The binder, an antibody Fv, covered a patch of a DUF3343 domain-containing protein from Eubacteriales Family XIII. Incertae Sedis. That surface comprised parts of two helices, the adjoining loops and a strand near the C-terminus. Structures and outcomes were computed, not measured, with each effect judged by comparing the scores of predicted interfaces.

Target sequence: MSRANLEDSFFAMVFSCTTDTIETERTMQKNFKTMIIPTPREISKSCGFAIRFSDVDEEALVQSARGLEVPHALYRLSAKDEGGMRTARLIEDVS

Starting design: VH: QVQLQQWGAGLLKPSETLSLTCGVYGESASRKLWSWVRQPPGKRLEWIGEIFRRGITNYHPSLKSRVTISLDMSKNQFSLNLTSVTAADTAVYFCARLRLITPNSKGPWGQGTLVTVSS VL: DIQMTQSPSFVSASVGDRVTITCRASQGINNFLAWYQQKPGKAPKLVIYAADDLKSGVPSRFSGSGSGTEFTLTISSLQPEDFATYYCQHYLRTISFGQGTKLEIK

This is the structural model for those sequences.
């Protein structure tokens, strides 16, 4: 788990392959604060790396993601509970 | 190379329904946002609304009660219906892709269809 | 809703002049801004997207700048074929267009 996401909730975008993660992060960092992180364990069936978004308007992120041409899914990750677990809420799966 | 071609009736009477279709050629319409835009004579471009997969739509509030945008994946087409037209709906109507965030963004526009609502 | 205001509404300029058109958004739109060129009877043509990215095939005399709420389109050396109406358009959450700038050659 990276230090950047320990206590805060955040948005994560996941892809089927690492190449898509890297290329999409380059595109989206123009407009959003992004970081490549290990895919949160609460998210299944993705490659090992995801994009974390910080300081983001959810509606703007969702509409921007709909402009992407690659398959992806967007999640909201809750802050960790007392057991160190997050809840992953699927926002939109565009596969 | 993506291209948009549009068609539909260009002359309507008041109270009729405007119906236009846009065909998407050279790529799948899936996973993309598609828009309708209109331009009344001598006035600015006005966004009408957009459609995404699974019937997800977003409409301009002033038109929301009269507008339906649909996506037909089997024909790779999307359409505009605008009900209860009046002379104020006279405009050139365009289909277009307006969400442009990647280095490969194309931003295609249809050729335009003049729709005239007679008095 | 985000309002787009262009200035000036009208520009009269000579071939070879540098022309700058400004677009202001009522709220921050990051870099979600495009510039279009429209000639009478034609569909708009994309010139700039993502505030400053030149569309392939557009002459390098066109450039875009700005972010957040203030944006400019610059034509560094005006040519006769640049006579048109120019629109800015945001696409952050919804979509709206500026009122347009008509560029007329003196």

Binder residues are marked HC (heavy chain) or LC (light chain) and numbered sequentially along each chain; unmarked residues belong to the target. Each mutant was built on and compared with the working design, the best so far.

## HC R99S and LC N31I

HC R99S with LC N31I greatly underperformed in silico. HC R99 had packed against Q63, while LC N31 had lain against K30 and hydrogen-bonded through its backbone to target N31. The mutant could not be placed reliably on the target, and neither mutation could be singled out.

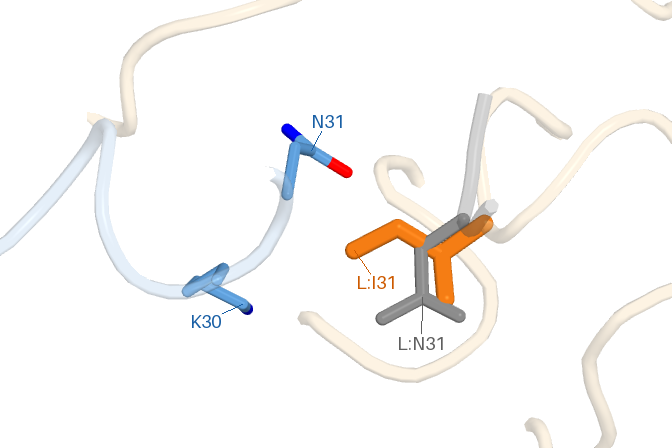
LC N31I beside target K30 and N31, with the old side chain gray, the new one orange and target residues blue. Here and below, any dashes link polar atoms that lie close in one sampled model; the text goes by what most predictions agree on, which may be fewer bonds.

## HC N104H

HC N104H left the score essentially unchanged. Neither side chain at this CDR-H3 position made a lasting contact with the target, which probably explained the indifference.

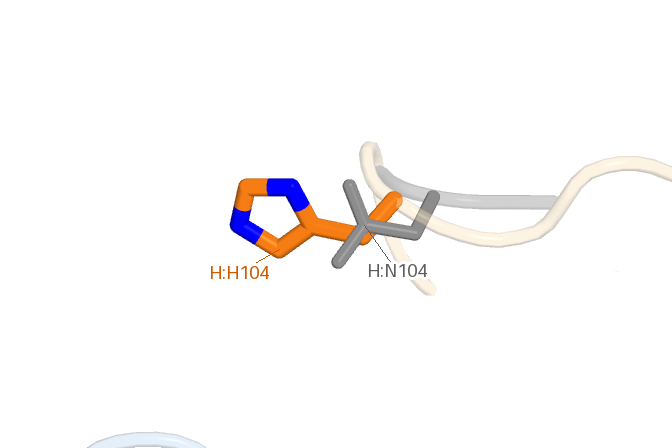
HC N104H, with no target residue near enough to draw.

## HC R53L and HC I56L

Together, HC R53L and HC I56L were predicted to bind more weakly. In CDR-H2, the arginine had hydrogen-bonded to the D93 backbone and packed against V94, which leucine only grazed. HC 56 brushed R66 and E92 with either side chain. The local change was greater at HC 53, but its effect was not isolated.

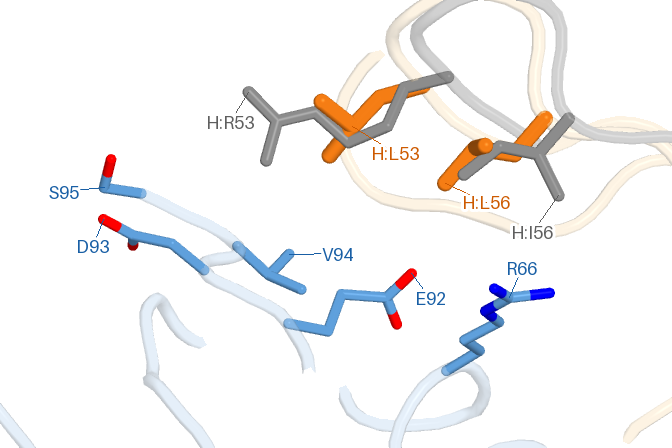
HC R53L and HC I56L near target R66, E92, D93, V94 and S95.

## HC R53Q

The predicted effect of HC R53Q was positive, and this mutant became the working design. Glutamine also gave up the D93 hydrogen bond, only skimming D93, V94 and S95, so that bond appeared dispensable. The benefit may have been indirect: HC R31 gained packing against P71 and a hydrogen bond to the S95 backbone, and HC E50 gained one to Q63.

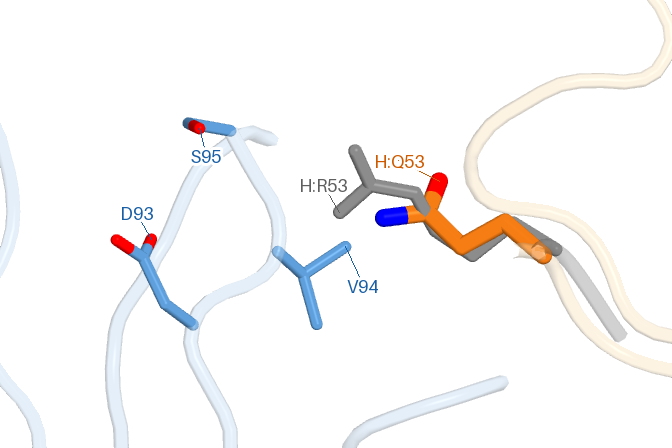
HC R53Q beside target D93, V94 and S95.

## LC N31M

LC N31M performed about as well as the working design in silico and was not kept. The asparagine, in CDR-L1, had by now formed a hydrogen bond to the K30 backbone. Methionine traded it for packing against K30, apparently an even exchange, while the main-chain bond to target N31 persisted.

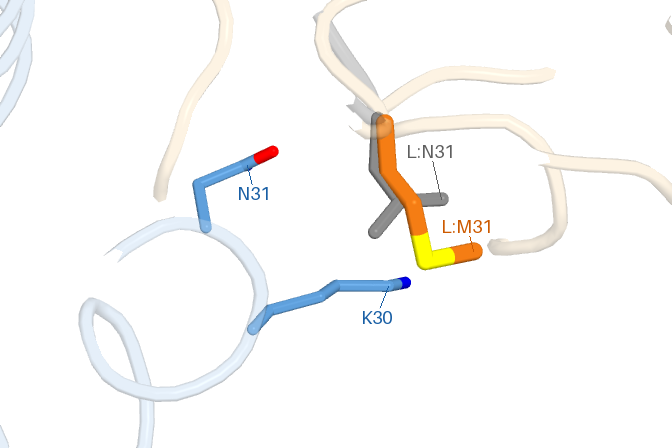
LC N31M beside target K30 and N31.

## HC I101N

The predicted effect of HC I101N was neutral, so isoleucine stayed. It had packed against S64, G67 and L68 at the end of a helix. Asparagine kept the G67 contact and hydrogen-bonded to S64, while HC T102 gained contact with E69. These gains may have offset the lost nonpolar packing.

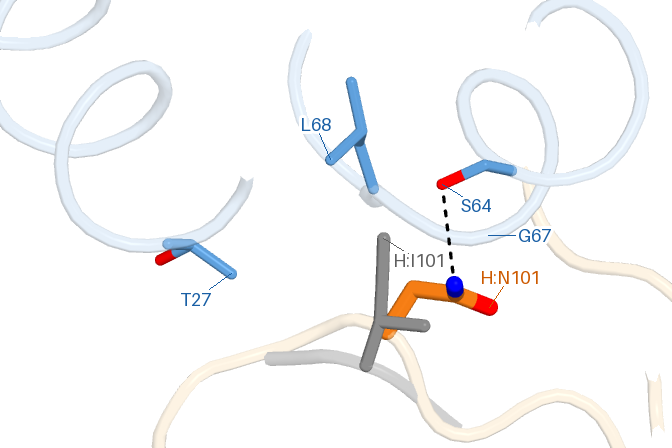
HC I101N near target T27, S64, G67 and L68.

## HC R97F and LC F32Y

The combination of HC R97F and LC F32Y was far inferior by the score. HC R97 had formed a salt bridge with E69, and LC F32 had rested against target N31, F32 and S64. No dependable binding mode emerged. Removing the charge or adding a hydroxyl to a packed ring could each have been responsible.

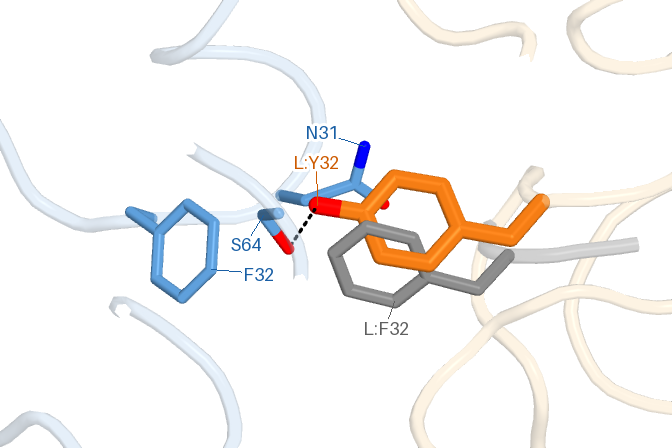
LC F32Y beside target N31, F32 and S64.

## HC F52R and HC I101L

HC F52R plus HC I101L was predicted to bind much more weakly. The phenylalanine had lain across R66, E92 and V94, and the isoleucine against S64, G67 and L68. The mutant's position on the target was uncertain. Replacing a ring with a positive charge beside R66 was a plausible, but unproven, cause.

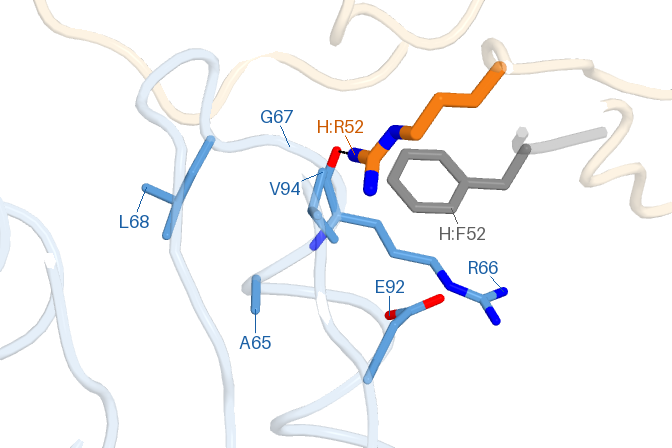
HC F52R among target A65, R66, G67, L68, E92 and V94.

## LC N30S

LC N30S scored about level with the working design and was set aside. Asparagine had packed against target N31 and hydrogen-bonded to its backbone, whereas the shorter serine hardly reached it. Those contacts seemed to contribute little.

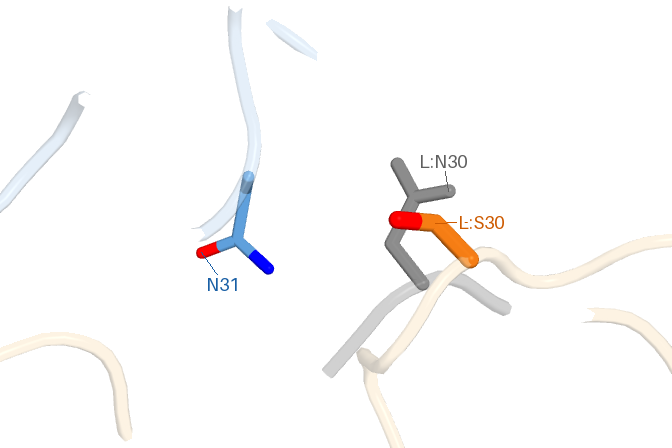
LC N30S beside target N31.

## HC L33Y and HC Q53I

Pairing HC L33Y with HC Q53I had a strongly negative predicted effect. The leucine, in CDR-H1, had packed against R66, and the glutamine had lightly touched D93, V94 and S95. The complex could not be modelled with confidence. Tyrosine may have been too bulky, or isoleucine poorly suited to the strand's polar backbone.

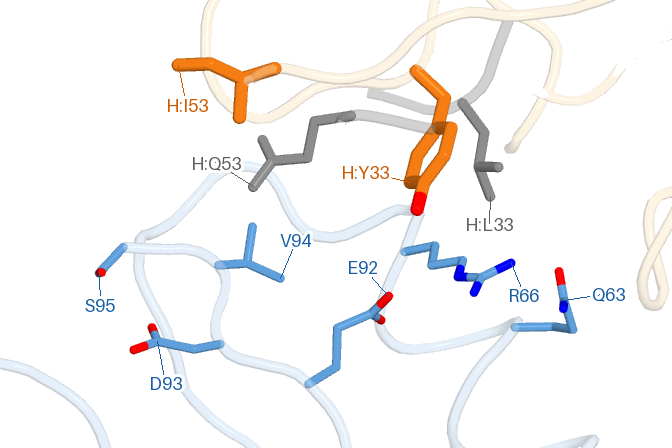
HC L33Y and HC Q53I near target Q63, R66, E92, D93, V94 and S95.

## HC I101L and LC A50G

HC I101L with LC A50G made no appreciable difference in silico, and neither was retained. Leucine reproduced isoleucine's packing against S64, G67 and L68. In CDR-L2, glycine lost alanine's packing against K30 but kept the main-chain hydrogen bond to it. Since HC I101L was tolerated here, HC F52R became the likelier cause of the earlier drop.

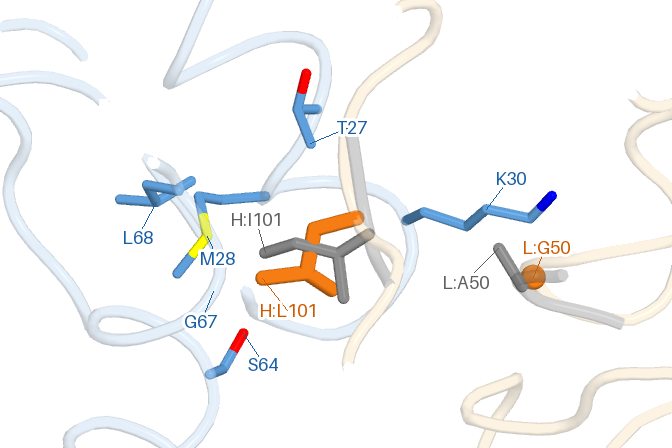
HC I101L and LC A50G near target T27, M28, K30, S64, G67 and L68.

## LC N31T

LC N31T was predicted to bind about as tightly as the working design, which stayed in place. Threonine lost the bond to the K30 backbone but packed against that residue and added a second hydrogen bond to target N31. As with methionine, the main-chain bond survived, suggesting some freedom in the side chain.

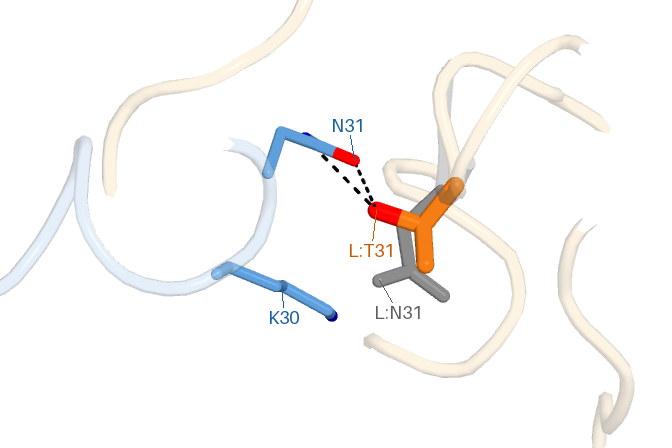
LC N31T beside target K30 and N31.

## HC F52V

HC F52V underperformed in silico. Where the ring had spanned R66, E92 and V94, valine scarcely reached R66. Neighbors found new contacts, including HC I56 with R66 and HC N58 with Q63, but others disappeared, among them the bond from HC E50 to Q63. Valine was probably too small to bridge helix and strand.

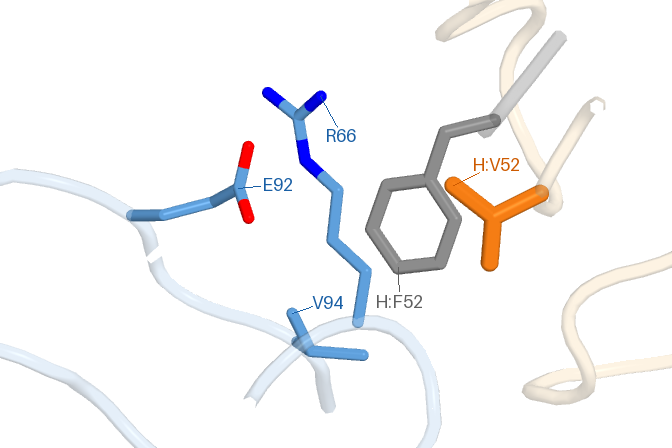
HC F52V beside target R66, E92 and V94.

## LC F32R

LC F32R alone was predicted to bind far more weakly. Phenylalanine had sat between the two helices, against target N31, F32 and S64, and with arginine no credible placement was found. A flexible, charged side chain was probably a poor substitute for a ring packed against another ring.

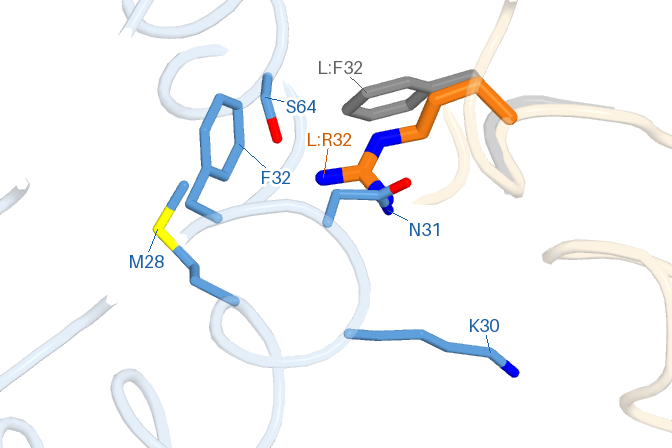
LC F32R, laid onto the working design's pose, near target M28, K30, N31, F32 and S64.

## LC N31H and LC A50L

LC N31H with LC A50L was superior by the score, and both were carried forward. Histidine kept both of asparagine's hydrogen bonds and added packing against K30. Leucine retained the main-chain bond to K30, though not alanine's packing. Elsewhere, HC Q53 engaged the D93 backbone and V94, while LC L92 and LC R93 lost contact with A60. Histidine's mix of polarity and flat surface may have helped, but neither mutation was tested alone.

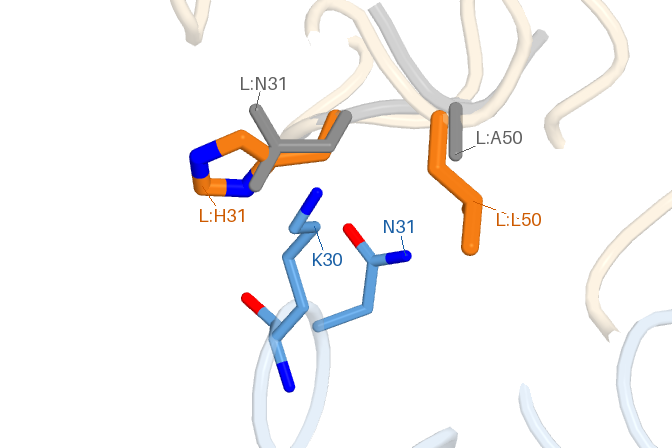
LC N31H and LC A50L beside target K30 and N31.

## HC S30R

HC S30R outperformed the working design in silico and was adopted. The serine, in CDR-H1, had made no consistent contact, whereas arginine reached the backbone of the C-terminal S95 and hydrogen-bonded to it. Its length and charge probably suited that chain end. HC R31 also gained packing against E69 and LC L50 against K30, although HC Q53 lost its hold on D93 and V94.

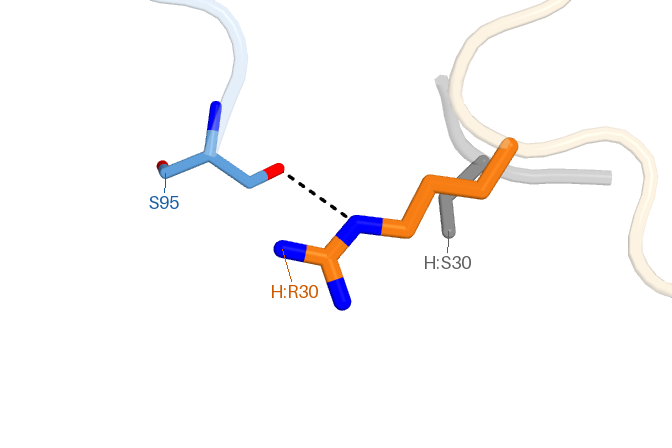
HC S30R beside target S95.

## The resulting design

The best design carried HC S30R, HC R53Q, LC N31H and LC A50L. It was predicted to bind far more tightly than the starting design, with a confidently modelled interface.

Final design: VH: QVQLQQWGAGLLKPSETLSLTCGVYGESARRKLWSWVRQPPGKRLEWIGEIFQRGITNYHPSLKSRVTISLDMSKNQFSLNLTSVTAADTAVYFCARLRLITPNSKGPWGQGTLVTVSS VL: DIQMTQSPSFVSASVGDRVTITCRASQGINHFLAWYQQKPGKAPKLVIYLADDLKSGVPSRFSGSGSGTEFTLTISSLQPEDFATYYCQHYLRTISFGQGTKLEIK

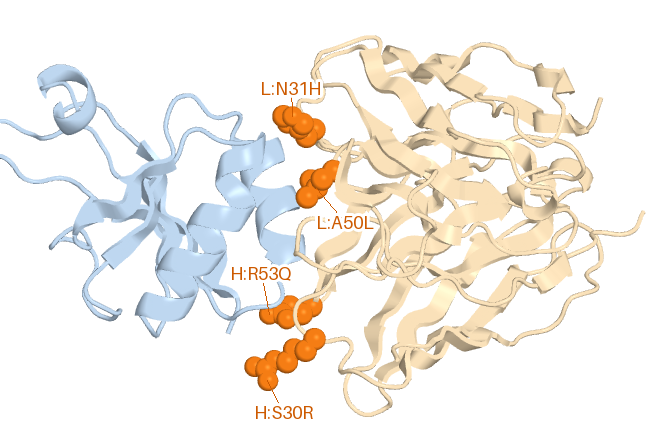
The final complex, with the target pale blue, the binder pale orange and side chains that differ from the start as orange spheres.

## What the target wanted

The predictions favored two aromatic anchors: LC F32 against target N31, F32 and S64, and HC F52 across R66 and V94. Near the target's C-terminus they favored long hydrogen-bond donors, with HC R30 and HC R31 reaching the S95 backbone, and glutamine over arginine at HC 53.

K30 was held by salt bridges from LC D52 and LC D53, together with the jointly introduced LC H31 and LC L50. LC R93 paired with D57, and HC E50 bonded to Q63, although neither these residues nor the aspartates were varied. LC 30, LC 31, HC 101 and HC 104 tolerated the single substitutions tried.

The clearest changes to avoid were arginine at LC 32 and valine at HC 52. Arginine at HC 52, aliphatic residues at HC 53, tyrosine at HC 33 or LC 32, and removal of HC R97 or HC R99 were also suspect, but were disfavored by the predictions only in paired mutations.